# A nanobody on the helical face of SRP19

The nanobody in this study covers a largely helical surface of the signal recognition particle 19 kDa protein (SRP19) from Euryarchaeota. Leucine and methionine side chains lie there among lysines, glutamate and asparagine, mixing greasy and polar chemistry.

Target sequence: MKTIIWPVYIDSKKSRKEGRKIPKKEAVSSPSLSDISRAARKLNLSPKTENNKSFPGSWYDNSGRVIVERGEISKREILLKISNMIKGTRS

Starting nanobody: QVQLVESGGGLVQVGGSLRLSCVVSGSISSNYSEGWYRQAPGKRREMVADIFTSGLTFYAGSVKGRFTISRDNAKKTSYLQMNNVKPEDTGVYYCRLIGSDSYWGQGTQVTVSS

Folding the sequences together gives this model.
Amino acid sequence: MKTIIWPVYIDSKKSRKEGRKIPKKEAVSSPSLSDISRAARKLNLSPKTENNKSFPGSWYDNSGRVIVERGEISKREILLKISNMIKGTRS
Amino acid sequence: QVQLVESGGGLVQVGGSLRLSCVVSGSISSNYSEGWYRQAPGKRREMVADIFTSGLTFYAGSVKGRFTISRDNAKKTSYLQMNNVKPEDTGVYYCRLIGSDSYWGQGTQVTVSS
Repeated sequence: MKTIIWPVYIDSKKSRKEGRKIPKKEAVSSPSLSDISRAARKLNLSPKTENNKSFPGSWYDNSGRVIVERGEISKREILLKISNMIKGTRS
Repeated sequence: QVQLVESGGGLVQVGGSLRLSCVVSGSISSNYSEGWYRQAPGKRREMVADIFTSGLTFYAGSVKGRFTISRDNAKKTSYLQMNNVKPEDTGVYYCRLIGSDSYWGQGTQVTVSS
């Protein structure tokens, strides 16, 4: 099953109203597309990056997005794994 | 380097219980979750349960209510308690550790007999 991951979903600098989907404590500051793609690859999620895409409601952002194959794992769990792996590589 | 060693696999009767263990050895700076996956013959490897260092747990729908994941930080060990097992639970069970990288164990066979 394919799932779209927007950087805002896991960005600790964004509010839930702005699009964050996990608790701020679990999120990571300013995640890049390459951060997300690298983490997803290590998680065996077959990531595909789509540049120059904008999150709905933030059309000017052009953050891009990453498409992953999550299988039977929930989107919430995938977001937590990606965010935590990025935090691990930054420390 | 990081090594994961599963144990506790074997034969179990339908409706019975079995406890799997996964011991982590080697040097890691941190980990964020540990999990159990399984693979039956001819099928894809599927997630069974995950536990995060925050205490959050996740389960596949097919095992929810029957399996429990836990960990003992002092022993660097995670456990999968399998209760009320069914024939479809048969397969090779792998533990997985996720930190700055992703690591897998070698697998332990679980066979549910009727």

All structures are computed, and every change in binding is a prediction rather than a measurement. Residues are numbered sequentially along each chain, not by an antibody scheme.

At the start, the binder's second recognition loop, CDR2, places Phe52 and Phe58 against target Glu77 and Leu80, and its Asp50 forms a salt bridge with target Lys81. CDR3 reaches target Lys42 and Met85, while CDR1 meets target Gly88. Each step modifies the running best, initially this design.

## 1. p.Ser102Thr

In this model, p.Ser102Thr appears to improve binding, and it is carried forward. In CDR3, serine grazes target Lys42 and Met85, whereas threonine grazes only Lys42. These faint contacts do not explain the gain, which may come from an accompanying shift in the binder's pose.

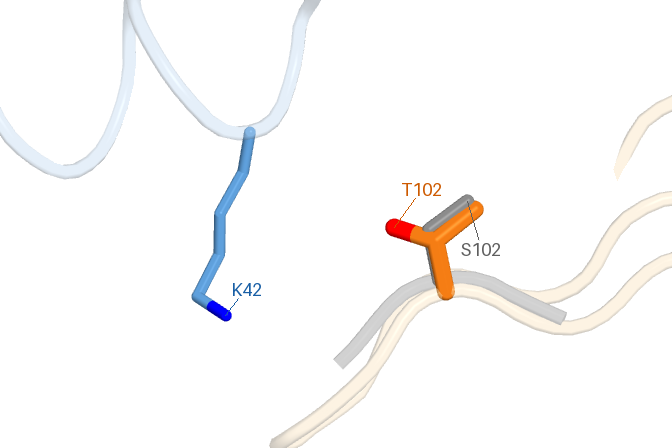
p.Ser102Thr, with the old binder overlaid on the new pose, shows the old side chain in gray, the new in orange and target Lys42 in blue. Here and below, any dashes link polar atoms that lie close in one sampled model; the text goes by what most predictions agree on, which may be fewer bonds.

## 2. p.Phe52Leu + p.Ile98Leu + p.Ser100Arg

With p.Phe52Leu + p.Ile98Leu + p.Ser100Arg, predicted affinity rises, and all three substitutions are kept. Binder position 52 trades target Met85 for Leu80 while retaining Lys81 and Asn84. In CDR3, position 98 keeps target Met85 but releases Lys42, and position 100 preserves its backbone hydrogen bond to that lysine.

Binder Thr53 gains a hydrogen bond to target Asn84, and binder Leu56 meets target Leu80, although binder Tyr32 loses its packing. The smaller Leu52 may let CDR2 settle better, but this step cannot apportion credit.

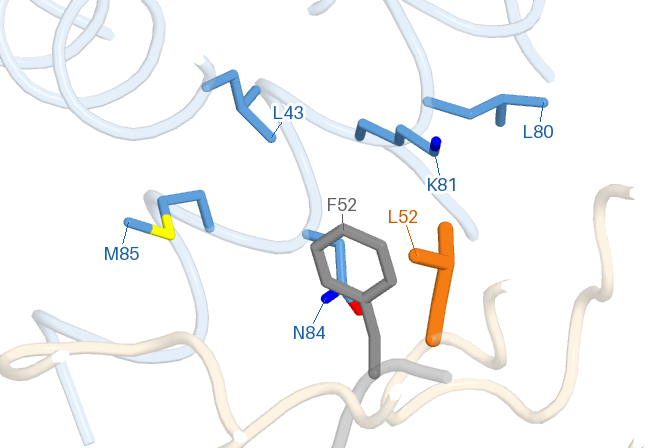
p.Phe52Leu among target Leu80, Lys81, Asn84 and Met85.

## 3. p.Asp101Trp

The p.Asp101Trp variant is predicted to bind about as well as the running best, which stays. Both side chains merely brush target Lys42, suggesting that this CDR3 position lies at the rim of the interface.

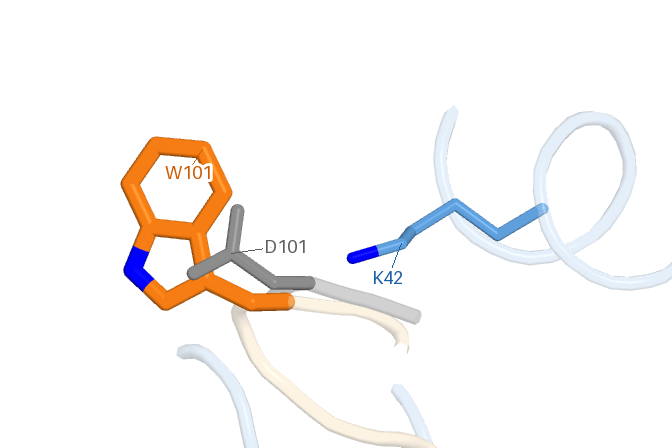
p.Asp101Trp beside target Lys42.

## 4. p.Ser54Asn + p.Gly99Met

Consider p.Ser54Asn + p.Gly99Met. The pair hurts predicted binding and is dropped. CDR2 position 54 still only skims target Glu26 and Asn84, while CDR3 position 99 loses its light touch on target Met85. Binder Tyr32 regains target Met85, Gly88 and Thr89, but binder Leu52 leaves target Leu80, possibly a poor exchange.

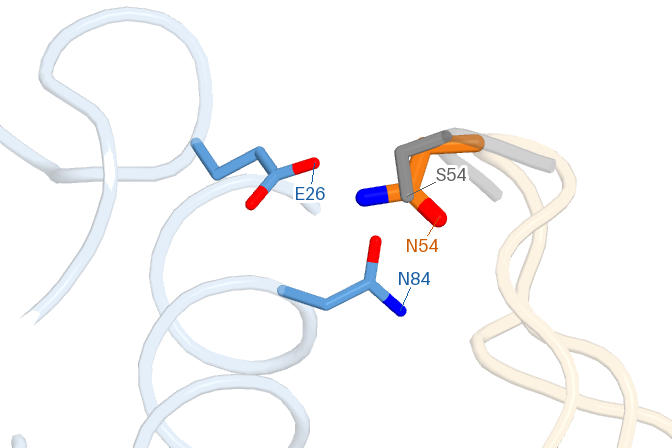
p.Ser54Asn near target Glu26 and Asn84.

## 5. p.Gly99Phe + p.Asp101Pro

As modelled, p.Gly99Phe + p.Asp101Pro leaves binding far worse and is discarded. Binder Phe99 gains packing against target Met85 and Gly88, while binder Pro101 has no lasting contact. Their CDR3 neighbours suffer: Leu98 loses target Met85, and Arg100 loses its backbone bond to target Lys42. Removing flexible glycine and adding rigid proline plausibly distorts the loop.

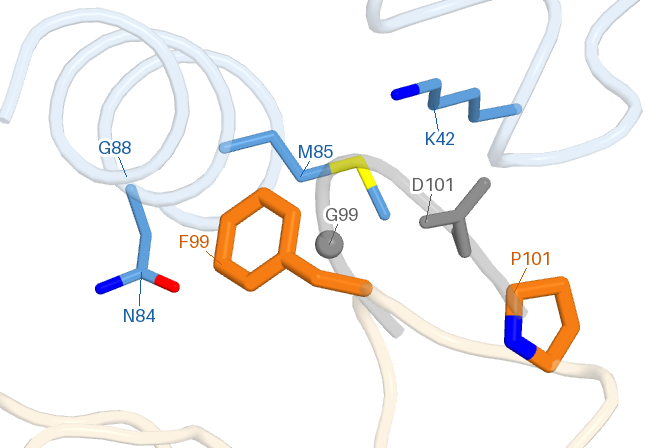
p.Gly99Phe + p.Asp101Pro with target Lys42, Asn84, Met85 and Gly88.

## 6. p.Leu52Phe + p.Thr102Gly

After p.Leu52Phe + p.Thr102Gly, computed affinity falls sharply, so neither is kept. The restored phenylalanine misses target Leu80, and glycine gives up threonine's faint contact with target Lys42. Binder Ser54 takes over from Thr53 in bonding to target Asn84, and binder Arg100 loses its backbone bond. Both loops seem disturbed.

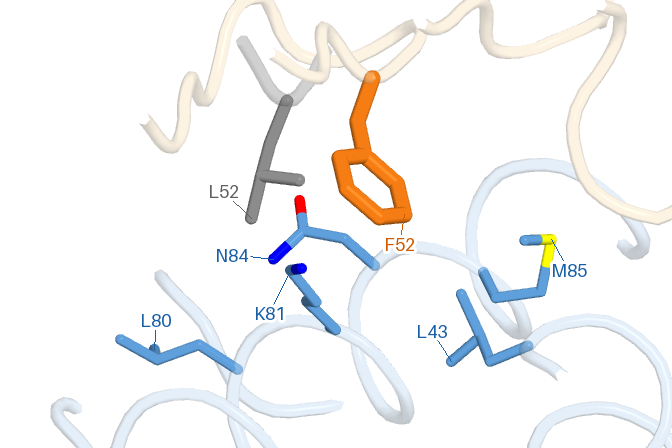
p.Leu52Phe facing target Leu80, Lys81 and Asn84.

## 7. p.Asp50Tyr + p.Leu56His + p.Phe58Met

The p.Asp50Tyr + p.Leu56His + p.Phe58Met variant is predicted to bind far worse than the running best and is set aside. It has no reliable pose, so its contacts are unknown. Removing the charge paired with target Lys81 while altering two CDR2 groups that cover target Leu80 could account for this.

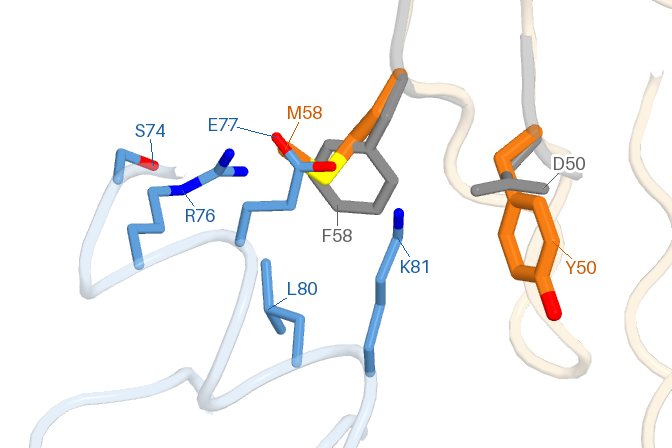
p.Phe58Met + p.Asp50Tyr, overlaid on the earlier pose, near target Glu77, Leu80 and Lys81.

## 8. p.Asn31Gln + p.Phe58Tyr + p.Asp101Leu

Take p.Asn31Gln + p.Phe58Tyr + p.Asp101Leu. It greatly weakens predicted binding and is dropped. Beforehand, binder Asn31 rests on target Gly88, and binder Phe58 on target Glu77, Leu80 and Lys81; afterwards, placement is uncertain. Tyrosine's hydroxyl may fit that patch poorly, though the other substitutions could contribute.

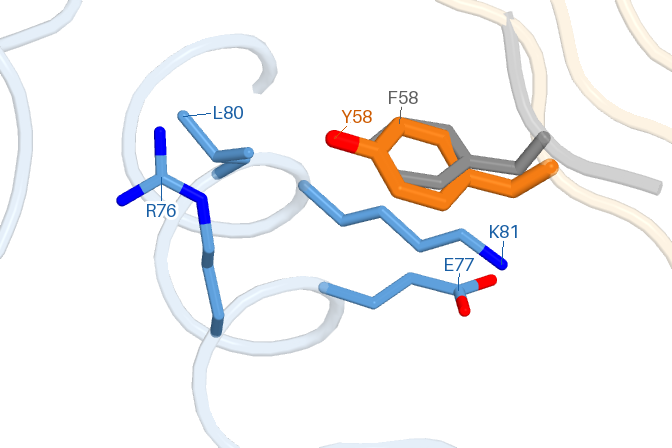
p.Phe58Tyr with target Arg76, Glu77, Leu80 and Lys81.

## 9. p.Asp50Glu + p.Phe58Leu

In the model, p.Asp50Glu + p.Phe58Leu makes a far poorer binder, which is not retained. No dependable pose emerges. Glutamate keeps the charge that pairs with target Lys81 but is longer, and leucine stays hydrophobic but lacks the ring that spans target Glu77, Leu80 and Lys81. Shape probably matters at one or both positions.

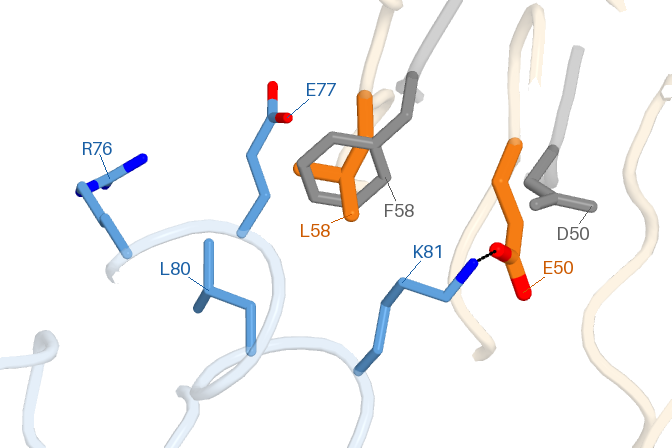
p.Phe58Leu + p.Asp50Glu beside target Glu77, Leu80 and Lys81.

## 10. p.Ser33Leu + p.Leu56Ile

With p.Ser33Leu + p.Leu56Ile, expected affinity rises, giving a new running best. In CDR1, Ser33 hardly reaches target Asn84, whereas Leu33 lies against target Lys81, whose long hydrocarbon stem can suit a greasy partner. Binder Ile56, branched nearer the backbone, keeps target Leu80 and adds Glu26. Binder Asn31 also gains target Lys87. Either substitution, or both, may be responsible.

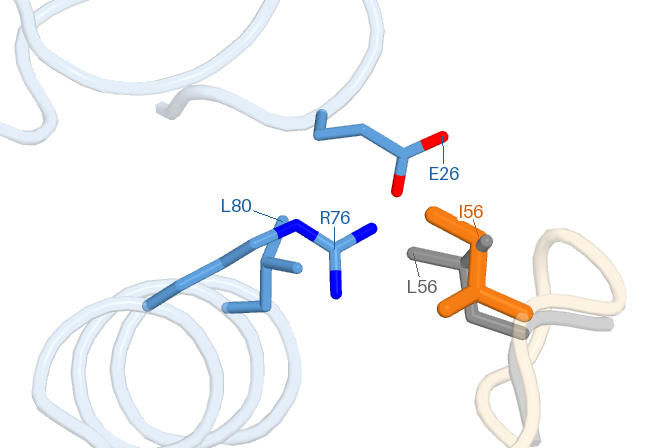
p.Leu56Ile among target Glu26, Arg76 and Leu80.

## 11. p.Asn31Phe + p.Ser54Thr + p.Ile56Leu

The p.Asn31Phe + p.Ser54Thr + p.Ile56Leu variant is modelled as far weaker than the running best and is discarded. Binder position 31 lets go of target Lys87. Target Glu26 loses both the hydrogen bond from binder Ser54 and the packing from binder Ile56. New contacts by binder Tyr32 apparently cannot offset a loosened CDR2.

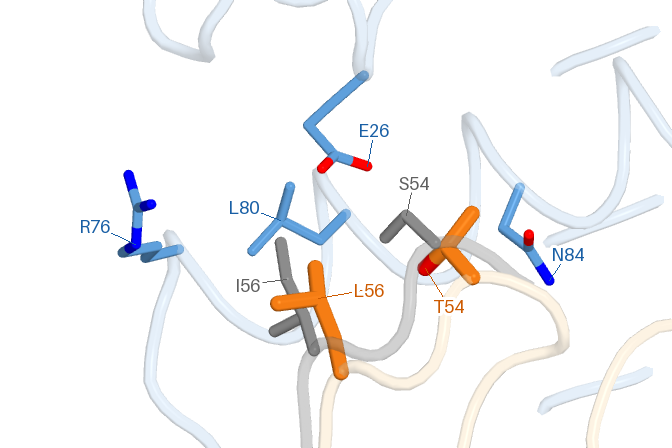
p.Ile56Leu + p.Ser54Thr near target Glu26, Leu80 and Asn84.

## 12. p.Ser54Arg

Now consider p.Ser54Arg. It leaves predicted binding about the same and is not adopted. Serine's hydrogen bond to target Glu26 becomes a salt bridge, but arginine also presses against positively charged target Lys25. Attraction and repulsion may roughly cancel.

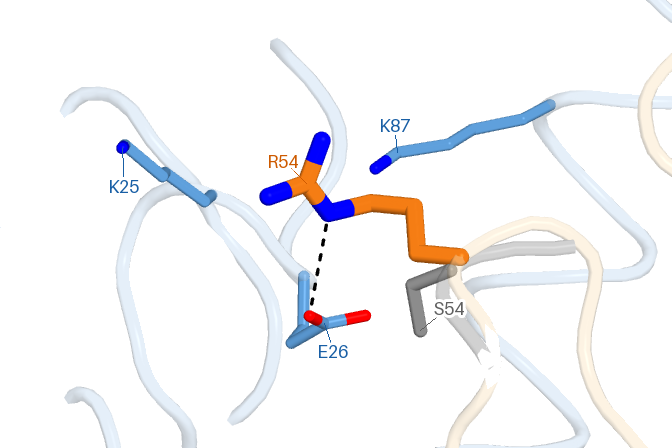
p.Ser54Arg with target Lys25, Glu26 and Lys87.

## 13. p.Ser29Met + p.Asp50Asn + p.Leu52Ala

In this model, p.Ser29Met + p.Asp50Asn + p.Leu52Ala leaves binding far worse and is dropped. Binder position 29 remains peripheral, near target Ser91. Binder Asn50 hydrogen-bonds to target Lys81 but cannot form a salt bridge, and the short Ala52 keeps target Asn84 while losing Leu80 and Lys81. Lost charge and lost packing are both plausible causes.

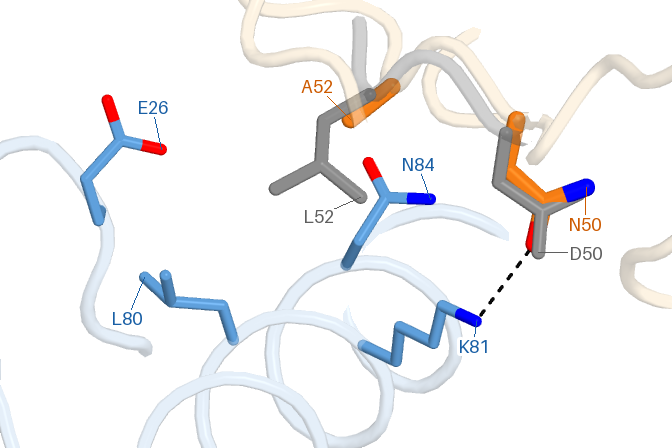
p.Leu52Ala + p.Asp50Asn facing target Leu80, Lys81 and Asn84.

## 14. p.Asp50Leu + p.Ile56Leu

After p.Asp50Leu + p.Ile56Leu, predicted affinity falls steeply, and the running best stands. Binder Leu50 still contacts target Lys81 but without the salt bridge, and binder Leu33 and Leu52 slip off that lysine. Binder Leu56 only grazes target Leu80. Any relief from removing an acid near target Glu77 appears insufficient.

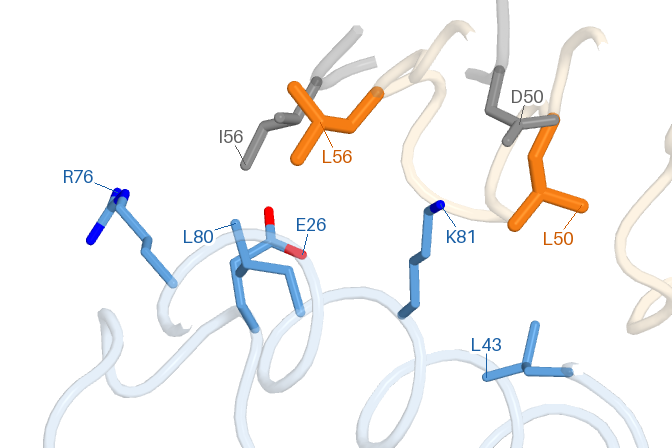
p.Ile56Leu + p.Asp50Leu with target Glu26, Leu80 and Lys81.

## 15. p.Ile56Asn + p.Phe58Glu + p.Leu98Pro

The p.Ile56Asn + p.Phe58Glu + p.Leu98Pro variant is expected to bind far worse than the running best and is set aside. It cannot be placed reliably. Polar groups replace hydrophobic partners of target Leu80, the new glutamate may repel target Glu77, and proline may disrupt CDR3's hold on target Lys42 and Met85.

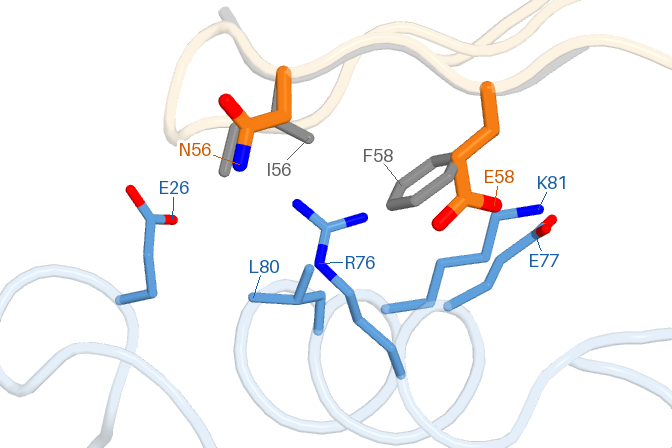
p.Phe58Glu + p.Ile56Asn, overlaid on the earlier pose, near target Glu26, Glu77 and Leu80.

## 16. p.Tyr32Asn + p.Ser54Tyr + p.Phe58Val

Turn to p.Tyr32Asn + p.Ser54Tyr + p.Phe58Val. It severely hurts modelled binding and is discarded, with no trustworthy pose to inspect. Binder Tyr32 only brushes target Asn84 beforehand, and binder position 54 tolerates a large arginine. Suspicion therefore falls, without proof, on losing the Phe58 ring.

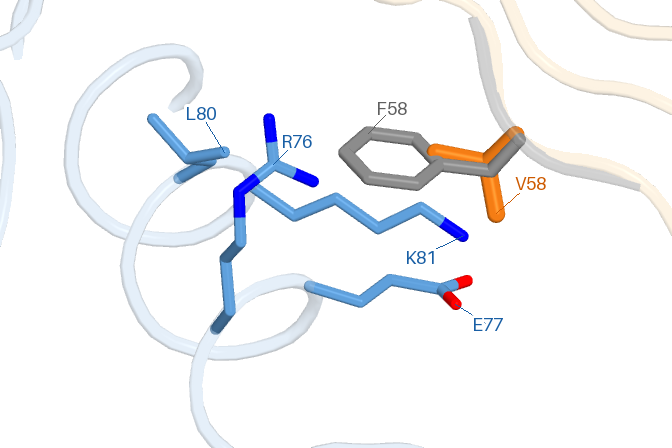
p.Phe58Val, overlaid on the earlier pose, beside target Glu77, Leu80 and Lys81.

## 17. p.Leu52Phe

As modelled, p.Leu52Phe makes binding far worse and is not kept. Both side chains contact target Leu80, Lys81 and Asn84, but with phenylalanine, binder Thr53 loses its hydrogen bonding to target Asn84. This isolated substitution supports the inference from step 2 that extra bulk here keeps CDR2 from seating.

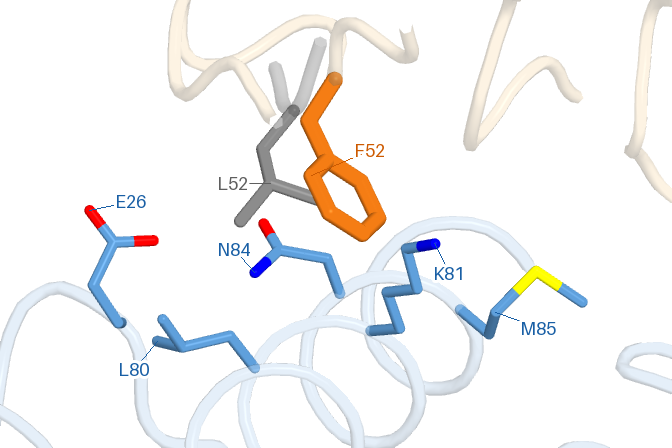
p.Leu52Phe among target Leu80, Lys81, Asn84 and Met85.

## 18. p.Asn31Leu + p.Asp50Gln

With p.Asn31Leu + p.Asp50Gln, computed affinity drops sharply, and the pair is rejected. Binder position 31 loses target Lys87, and binder Gln50 offers target Lys81 a hydrogen bond in place of the salt bridge. The pose shifts, and binder Thr53's backbone bond to target Asn84 and binder Ser54's bond to target Glu26 disappear, probably compounding the loss.

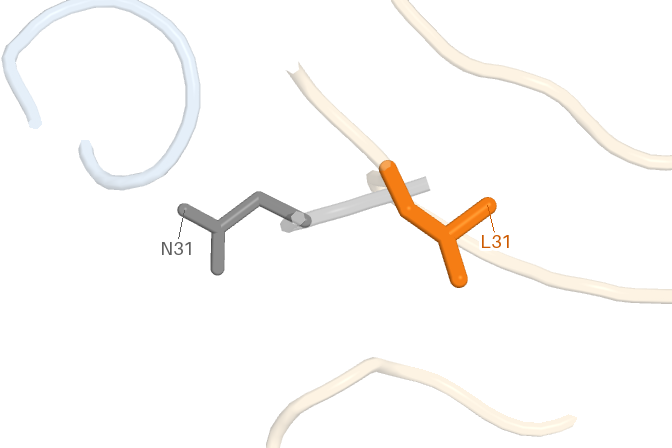
p.Asn31Leu, with the old binder overlaid on the new pose and no target residue near enough to draw.

## What this surface wants

The best design comes from step 10 and is predicted to bind far better than the start, in a confidently modelled pose. It carries p.Ser33Leu + p.Phe52Leu + p.Leu56Ile + p.Ile98Leu + p.Ser100Arg + p.Ser102Thr.

Final sequence: QVQLVESGGGLVQVGGSLRLSCVVSGSISSNYLEGWYRQAPGKRREMVADILTSGITFYAGSVKGRFTISRDNAKKTSYLQMNNVKPEDTGVYYCRLLGRDTYWGQGTQVTVSS

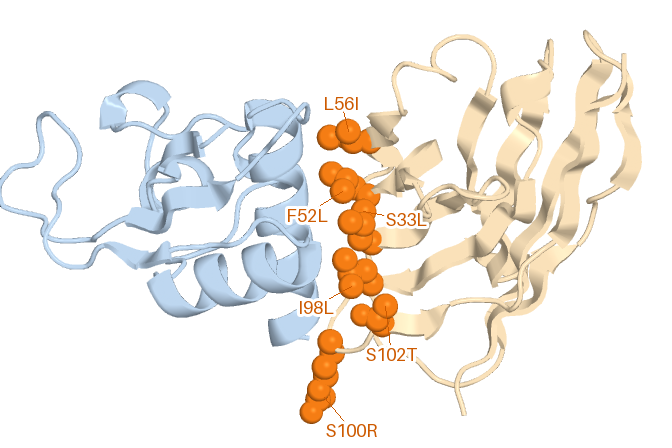
The final complex, with the target pale blue, the binder pale orange and side chains that differ from the start as orange spheres.

The predictions favor hydrophobic cover over target Leu80 and Lys81, supplied by binder Leu33, Leu52, Ile56 and Phe58, with the short acid Asp50 pairing with the lysine's charge. Around this core, they favor hydrogen bonds from binder Thr53 to target Asn84, from binder Ser54 to target Glu26, and from the CDR3 backbone to target Lys42. Binder Leu98 on target Met85 and binder Asn31 on target Lys87 complete the interface.

Binder position 101 tolerates tryptophan and position 54 tolerates arginine, without predicted gain. The clearest thing to avoid is phenylalanine at binder position 52. Every variant replacing binder Asn31, Asp50, Phe58 or Gly99 also fares worse, though always alongside other substitutions. Overall, the predictions favor side chains that fill the available space while preserving the salt bridge and the neighbouring hydrogen bonds.